Engineer: The surface in question combines short helical stretches, strands and a proline-rich loop near the C-terminus of a PRC-barrel domain-containing protein from Sorangium cellulosum. The binder is an antibody Fv, numbered sequentially along each chain.

The target is: MRLTYEQDVRGHSVVDAEGSVIGEVEQLYLDSESMRLAGLRIKLRSEAAEVLGVQHGLFRAGFLDVPAEAIQSLGQAVVLRIQARTLLTPPVSGRPGSPS

The starting design is: VH: QVQLQQSGAEVKKPGESLKISCKGSGYSFTDSYIGWVRQMPGKGLEWMGIIYPGDSGTRYSPSFQGQVTISADKSISTAYMQWSSLKASDTAMYYCARMPLGLATENLFEGGSETYIWGQGTMVTVSS VL: DIQMTQSPSTLSASVGDRVTITCRASQSIVFLLAWYQQKPGKAPKLLIYQASRRQSGVPSRFSGSESGTEFTLTISSLQPDDFATYYCQQHYGLPLTFGQGTKLEIK

A model of the two together, with the target as the first chain:
């Protein structure tokens, strides 16, 4: 078992399965029943938030939550097993951003 | 306290139309997917299609495309499945369920407590 | 379409046995897989979501795991209440396909 400090994860870059740097770790979530890591909150880069269609602004960051199961590794960077878009509500009809 | 309440059992003849319902309660109906599942007697589960009531977006399994219509009335938090002309081979149990697609649910970390809720099922019998 | 190949179709076991049921996806679904238990005349009941997370109220003898595209449901010590049919379902992409089911019978 390898232990790490929470401060050694916060602020680290997050890289998704496509190799894109999408943001940095903002917050950790713990499962209060099991005391295991439940997930991470990611503060998205403006570029990633725009590509993903996550609402953000000049004075407001965009955020994306990642469940622990989506994490491949916790090191100098956090590497995800999935593309960041998998963490959003996918459309069942029409193209993303199109009026229905 | 999330619940899906389905309409009662139906006994029909071939060629008749049918519309069955699935009423959601205890959650924001427009913010999650409703899927429909068929189970023929003694057989497995078959995914039929899905609707996102917030925008009425629908998608069907290829096996059911053109065979049924999935719809929703968000003013009464109800999803529907409809046949224009029933066949004897439509005899089955039909379930509605809240189903995720990807991680697109409000409860990413708490999963099934308010997600993956199934209706009790509607038995449809089609016979001469 | 993503195919879910579930095995075995039928499994005979005794109370106290350790049993495993396997689903293999035809392509990557990452961790987006659920396991259900179904008893005759009842709706399916969620056991495991996101491949390995146990639903609230599900006994700890149930566990899920993944390796690549292979997903396993394990019951560590079978109880009388566990004789039922089990299904996997992927929810990575449409259509949201199920495995064929595994009927777990008393030996």
């Amino acid at each position: 078992m390898r232990l790490t400090y929470e401060q050694d994860v916060r602020g680290h870059s997050v890289v998704d399965a496509e190799g894109s740097v999408i943001g940095e770790v903002e917050q950790l979530y713990l499962d209060s029943e099991s005391m295991r890591l439940a997930g991470l909150r990611i503060k998205l880069r403006s570029e990633a938030a725009e590509v993903l269609g996550v609402q953000h602004g000049l004075f407001r960051a965009g955020f994306l939550d990642v469940p622990a199961e989506a994490i491949q590794s916790l090191g100098q960077a956090v590497v995800l097993r999935i593309q960041a878009r998998t963490l959003l509500t996918p459309p069942v009809s029409g193209r993303p951003g199109s009026p229905s | 306290q999330v619940q899906l309440q389905q309409s009662g059992a139906e006994v029909k003849k071939p060629g008749e139309s049918l519309k069955i319902s699935c009423k959601g309660s205890g959650y924001s109906f427009t913010d999650s997917y409703i899927g429909w599942v068929r189970q023929m007697p003694g057989k497995g589960l078959e995914w039929m299609g899905i609707i996102y009531p917030g925008d009425s977006g629908t998608r069907y399994s290829p096996s059911f495309q053109g065979q049924v219509t999935i719809s929703a009335d968000k003013s009464i938090s109800t999803a529907y499945m409809q046949w224009s002309s029933l066949k004897a081979s439509d005899t089955a149990m039909y379930y509605c369920a809240r189903m995720p697609l990807g991680l697109a649910t409000e409860n990413l970390f708490e999963g099934g407590s308010e997600t993956y809720i199934w209706g009790q099922g509607t038995m449809v019998t089609v016979s001469s | 379409d993503i195919q879910m190949t579930q095995s075995p179709s039928t499994l005979s076991a005794s109370v106290g046995d350790r049993v495993t049921i396997t689903c293999r996806a035809s392509q990557s679904i990452v961790f987006l897989l659920a396991w259900y238990q179904q008893k005759p005349g009842k709706a399916p009941k969620l056991l495991i979501y996101q491949a390995s997370r146990r639903q609230s109220g599900v006994p700890s003898r149930f566990s899920g795991s993944e390796s690549g595209t292979e997903f396993t449901l394990t019951i560590s010590s079978l109880q009388p209440d566990d004789f039922a049919t089990y299904y996997c379902q992927q929810h990575y992409g449409l259509p949201l396909t199920f495995g064929q089911g595994t009927k777990l019978e008393i030996k």

Analyst: All structures and binding effects here are computed, not measured, and may be mistaken.

Engineer: Is light S52R, in CDR-L2, worth synthesizing for tighter binding?

Analyst: Probably not; predicted binding looks unchanged. Neither serine nor arginine yields a reliable pose, so there are no contacts to interpret. The start remains the working design.

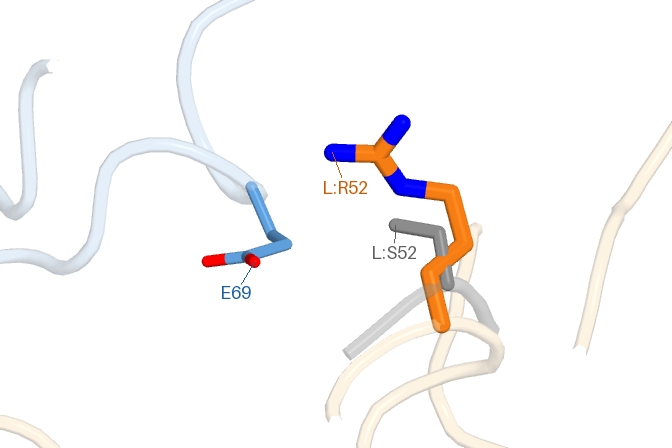
Light S52R near target Glu69, with the old side chain gray, the new one orange and target residues blue. These views use one predicted model apiece and draw its polar contacts as dashes; the text counts only contacts that most of the models share.

Engineer: Is light Q50Y, in the same loop, stronger, weaker or no different?

Analyst: A far stronger binder, as predicted. With glutamine the complex is uncertain, whereas tyrosine rests against target Pro67 and Glu69. Aromatic rings pair well with proline, which may anchor the pose. The edit is kept.

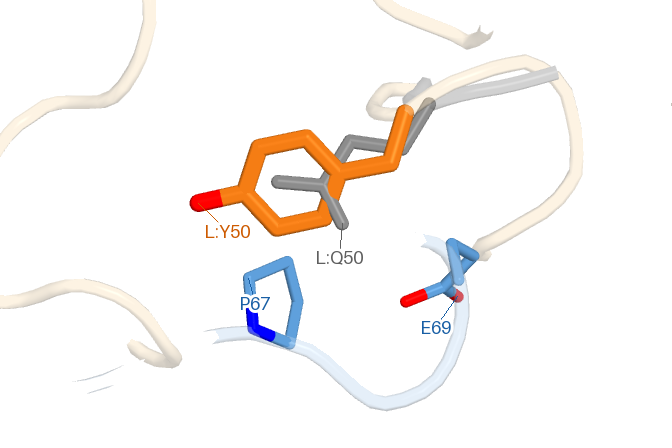
Light Q50Y with target Pro67 and Glu69.

Engineer: If we introduce light Y50I, should we expect improvement?

Analyst: No, expect a decline. Isoleucine retains target Pro67 but gives up Glu69, and heavy Thr105 leaves target Leu88. A short branched chain probably cannot span what the ring covers. Tyrosine stays.

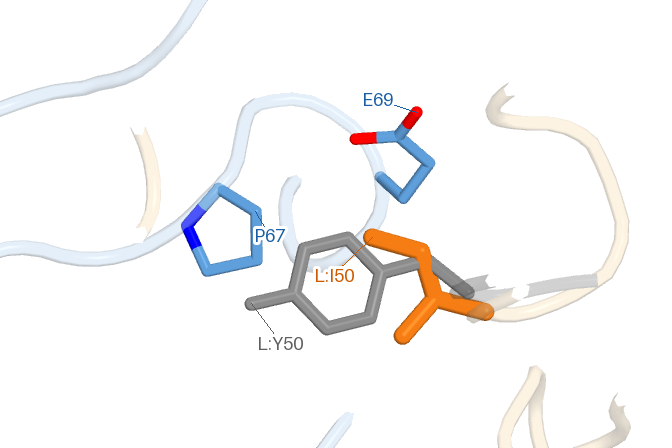
Light Y50I with target Pro67 and Glu69.

Engineer: How do heavy D55V in CDR-H2 and light F31W in CDR-L1 together affect the bound state?

Analyst: The modelled complex is greatly destabilised, so both are dropped. Valine grazes target Ser93 and Gly94, where aspartate has no lasting contact. Tryptophan keeps phenylalanine's target partners, Pro67, Glu69, Ala70, Arg81 and Ile82, and adds Leu87. But the pose moves: heavy Tyr33 loses target Thr89 and its hydrogen bond to the Pro90 backbone, and heavy Ile50 loses target Val92. Neither edit can be blamed alone.

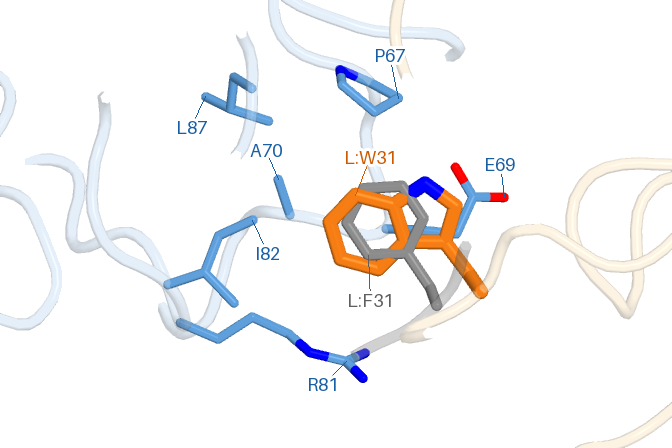
Light F31W with target Pro67, Glu69, Ala70, Arg81, Ile82 and Leu87.

Engineer: Is light R53N, in CDR-L2, worth making?

Analyst: No, it is predicted to bind worse. Arginine lies against target Glu69, forms a salt bridge with it and hydrogen-bonds to the backbone of target Ala38. Asparagine offers only a hydrogen bond to Glu69, suggesting that both charge and reach matter. Arginine stays.

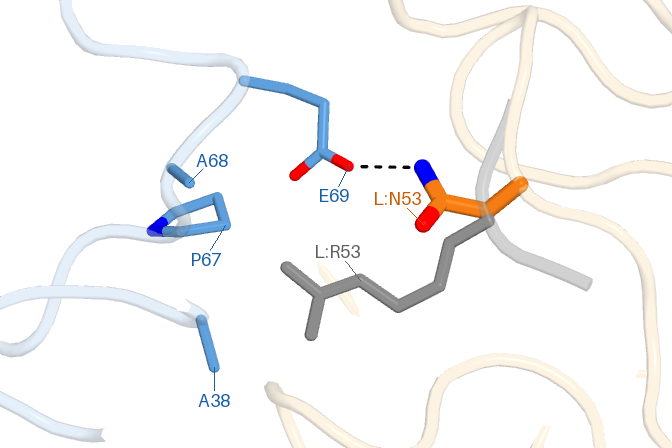
Light R53N with target Ala38, Pro67, Ala68 and Glu69.

Engineer: Sort heavy G57R, in CDR-H2: stronger, weaker or no change?

Analyst: No predicted change. A glancing contact moves from target Val92 to Pro91 and the pose shifts. Heavy Glu106 and Leu108 gain backbone hydrogen bonds to target Asp65, while packing on target Val66, Leu88 and Val92 is lost. These may cancel out, and glycine stays.

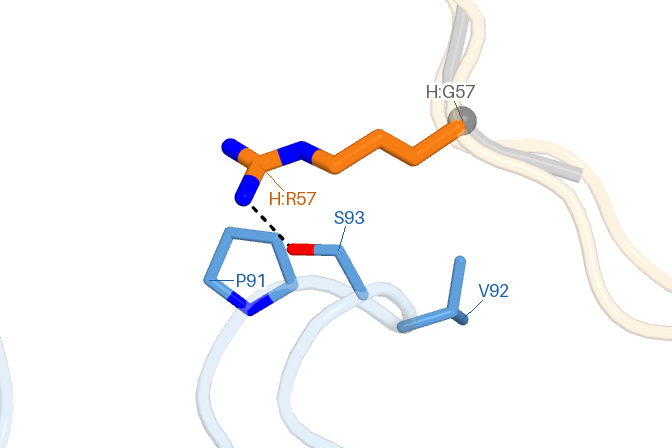
Heavy G57R with target Pro91, Val92 and Ser93.

Engineer: Should light V30W, in CDR-L1, improve the binder?

Analyst: No, a decline is expected. Valine sits against target Arg81 and Ile82; tryptophan trades Arg81 for Thr86. Light Ser56 gains a hydrogen bond to target Glu33, but the compact valine seems the better fit and remains.

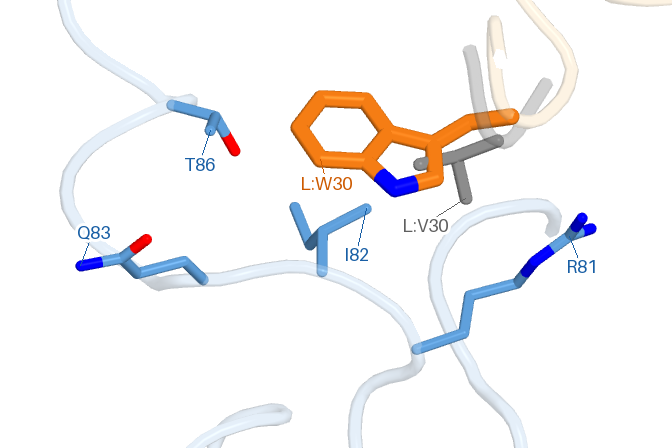
Light V30W with target Arg81, Ile82, Gln83 and Thr86.

Engineer: What does a step combining heavy L101Y and L103I, in CDR-H3, do to the bound state?

Analyst: It is predicted to stabilise it, and both edits join the working design. Heavy Leu101 only brushes target Leu88 and Thr89, whereas tyrosine lies against Pro90 and Val92. Heavy Ile103 keeps target Pro67 and Leu87 and adds Thr86, but loses a backbone hydrogen bond to Thr89. Another ring against proline may help, though the step cannot separate the edits. The contact between heavy Thr105 and target Leu88 disappears here, as in several poorer variants, so it seems dispensable.

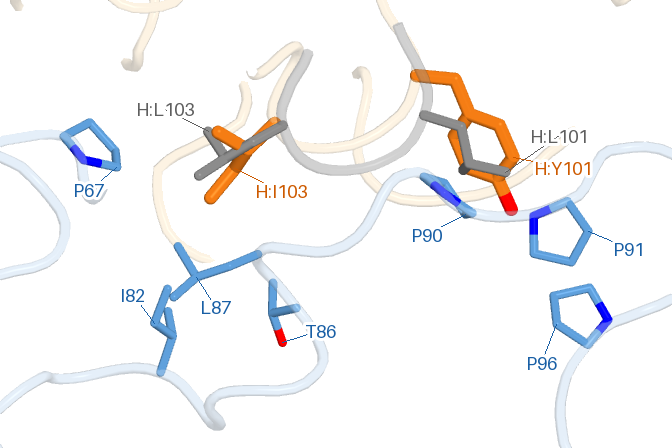
Heavy L101Y and L103I with target residues including Pro67, Thr86, Leu87 and Pro90.

Engineer: Would heavy I103W be worth synthesizing?

Analyst: No, its computed binding is worse. Tryptophan gives up target Thr86, adds Val66, Ala70 and Ile82, and restores the backbone bond to Thr89. Yet the pose shifts, and heavy Tyr33 loses its hydrogen bond to target Pro90. The bulk may displace the binder, so isoleucine stays.

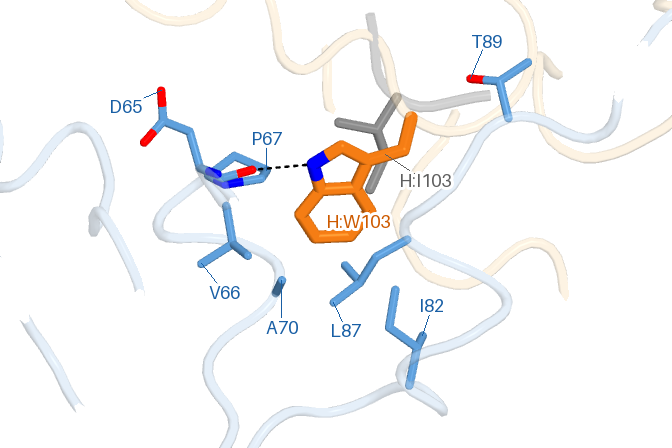
Heavy I103W with target residues including Val66, Pro67, Ala70, Ile82 and Thr89.

Engineer: Which bin does the reversion light Y50Q fall into?

Analyst: A far weaker binder, by prediction. Glutamine hydrogen-bonds to target Glu69 but does not cover Pro67. Light Phe31 also loses its packing on target Arg81, and light Arg53 on target Ala38. Tyrosine apparently helps seat its neighbours and is retained.

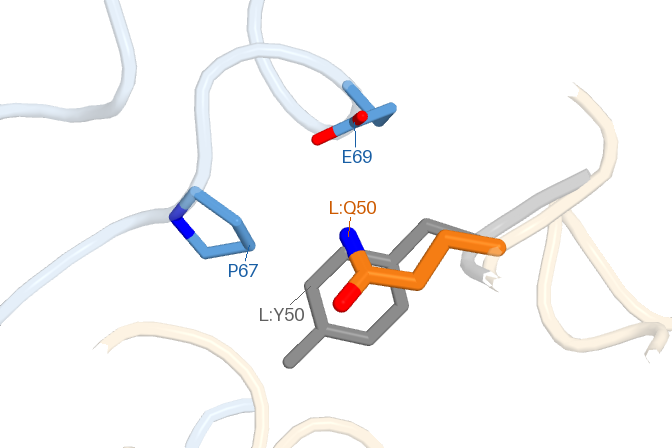
Light Y50Q with target Pro67 and Glu69.

Engineer: Can we expect a gain from light S56G, in CDR-L2?

Analyst: No, expect no meaningful change. Glycine loses serine's hydrogen bond to target Glu33, a bond that may add little because water can replace it. Serine stays.

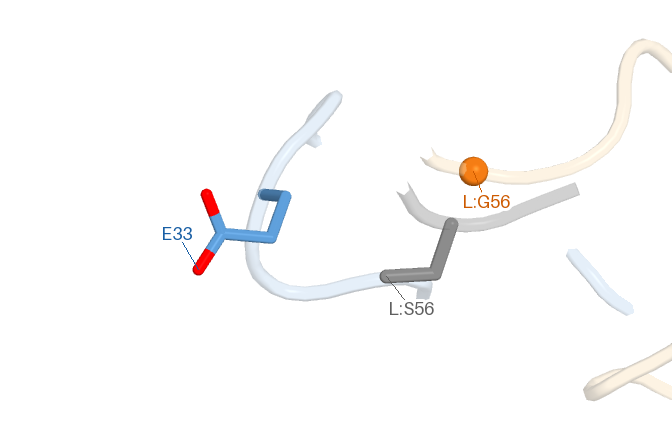
Light S56G with target Glu33.

Engineer: How would you characterise the impact of heavy P100I, in CDR-H3?

Analyst: The modelled bound state is stabilised, and the edit is carried forward. Neither residue steadily touches the target, so direct contacts do not explain it. Heavy Tyr33 gains packing against target Pro90, perhaps because removing proline lets the binder's loops settle differently.

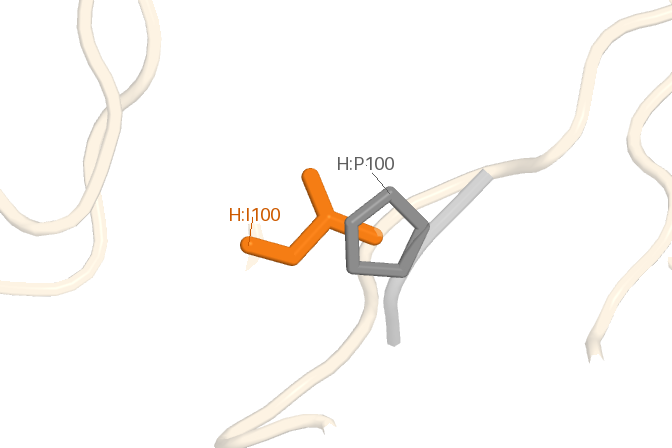
Heavy P100I, with no target residue close enough to draw.

Engineer: Does heavy E106K, also in CDR-H3, merit synthesis?

Analyst: Probably not; predicted binding is about the same. Neither charge finds a steady target partner, and a new contact between heavy Arg59 and target Val92 brings no clear benefit. Glutamate stays.

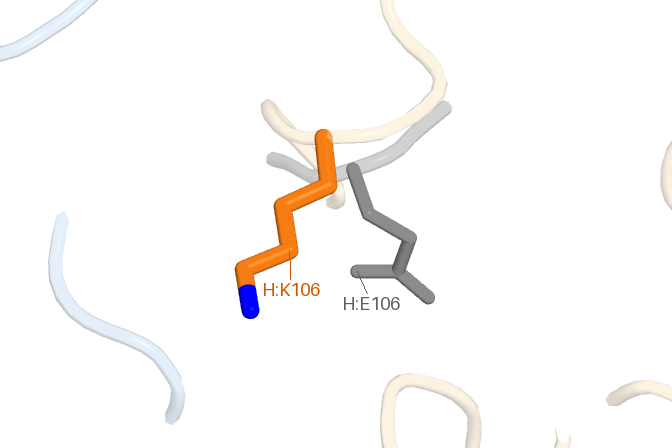
Heavy E106K, with no target residue in drawing range.

Engineer: Stronger, weaker or unchanged for light Y92L, in CDR-L3?

Analyst: Unchanged, as computed. Neither side chain holds on to the target, although heavy Tyr101 gains a hydrogen bond to the backbone of target Pro91. The edit is left out.

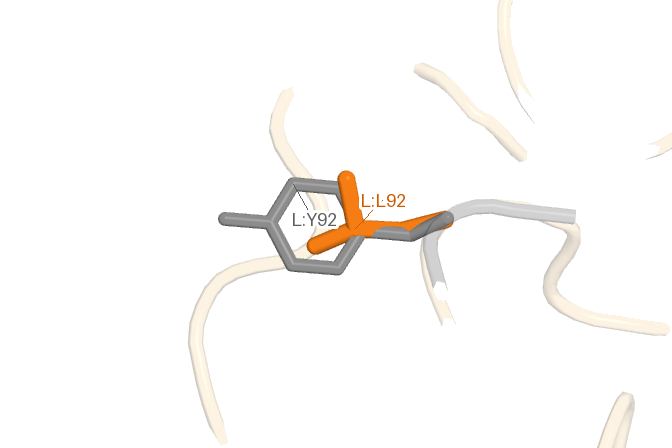
Light Y92L, with no target residue near enough to show.

Engineer: If we introduce light Y50K, should binding improve?

Analyst: No, expect a steep decline. Lysine forms a salt bridge with target Glu69 but abandons Pro67. Heavy Phe109 comes away from target Gly39 and Asp65, and light Phe31 from target Arg81. Charge pairing seems no substitute for the ring, which stays.

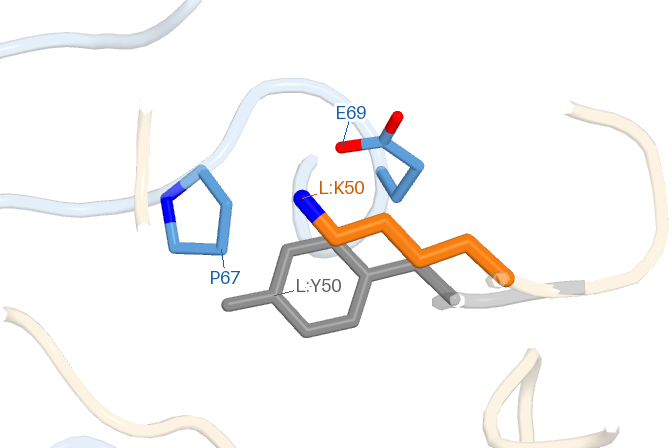
Light Y50K with target Pro67 and Glu69.

Engineer: How does heavy N107P, in CDR-H3, affect the bound state?

Analyst: It is essentially unaltered in the prediction. Neither residue makes lasting target contact, and the loop appears to tolerate proline. Asparagine remains.

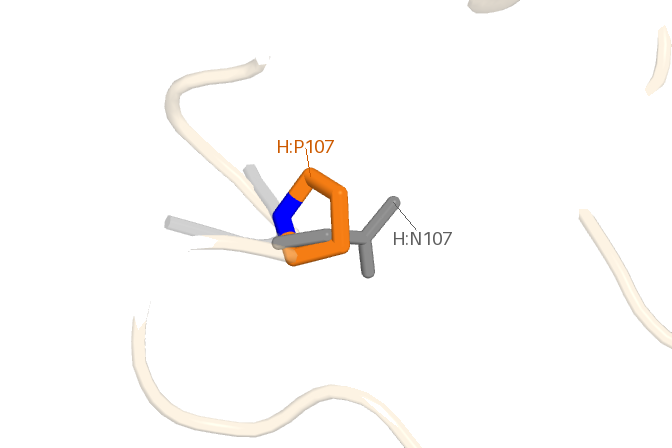
Heavy N107P, with no target residue close enough to draw.

Engineer: Which design comes out best overall?

Analyst: The one carrying light Q50Y and heavy P100I, L101Y and L103I. It has a confidently modelled interface and is predicted to bind far better than the start.

Its sequence is: VH: QVQLQQSGAEVKKPGESLKISCKGSGYSFTDSYIGWVRQMPGKGLEWMGIIYPGDSGTRYSPSFQGQVTISADKSISTAYMQWSSLKASDTAMYYCARMIYGIATENLFEGGSETYIWGQGTMVTVSS VL: DIQMTQSPSTLSASVGDRVTITCRASQSIVFLLAWYQQKPGKAPKLLIYYASRRQSGVPSRFSGSESGTEFTLTISSLQPDDFATYYCQQHYGLPLTFGQGTKLEIK

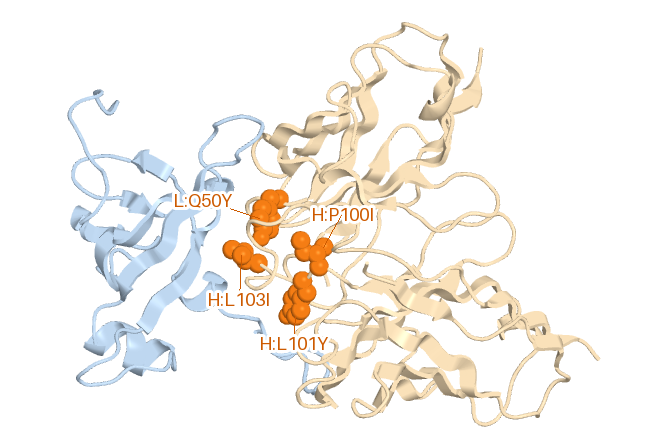
The final complex, with the target pale blue, the binder pale orange and side chains that differ from the start as orange spheres.

Engineer: What does this target want from a binder?

Analyst: Above all, the predictions favor tyrosine at light 50, covering target Pro67 and Glu69. Light Phe31 shares that patch, and the long, positive light Arg53 links target Glu69 and Ala38. Medium aliphatic side chains, heavy Ile103 and Leu108, also meet target Pro67, while compact light Val30 meets target Ile82.

Along the target's Thr89 to Val92 loop, they favor aromatic rings at heavy Tyr33, Tyr52 and Tyr101, with heavy Ile50 and light Leu94 against target Val92, and isoleucine over proline at heavy 100. Heavy Phe109 covers the target's strands and light Glu66 pairs with target Arg81, though no edit tests either.

They disfavor isoleucine, glutamine or lysine at light 50, asparagine at light 53, and tryptophan at light 30, heavy 103 and possibly light 31. Extra local contact is not expected to pay when it loosens the hold on the target's proline-rich loop.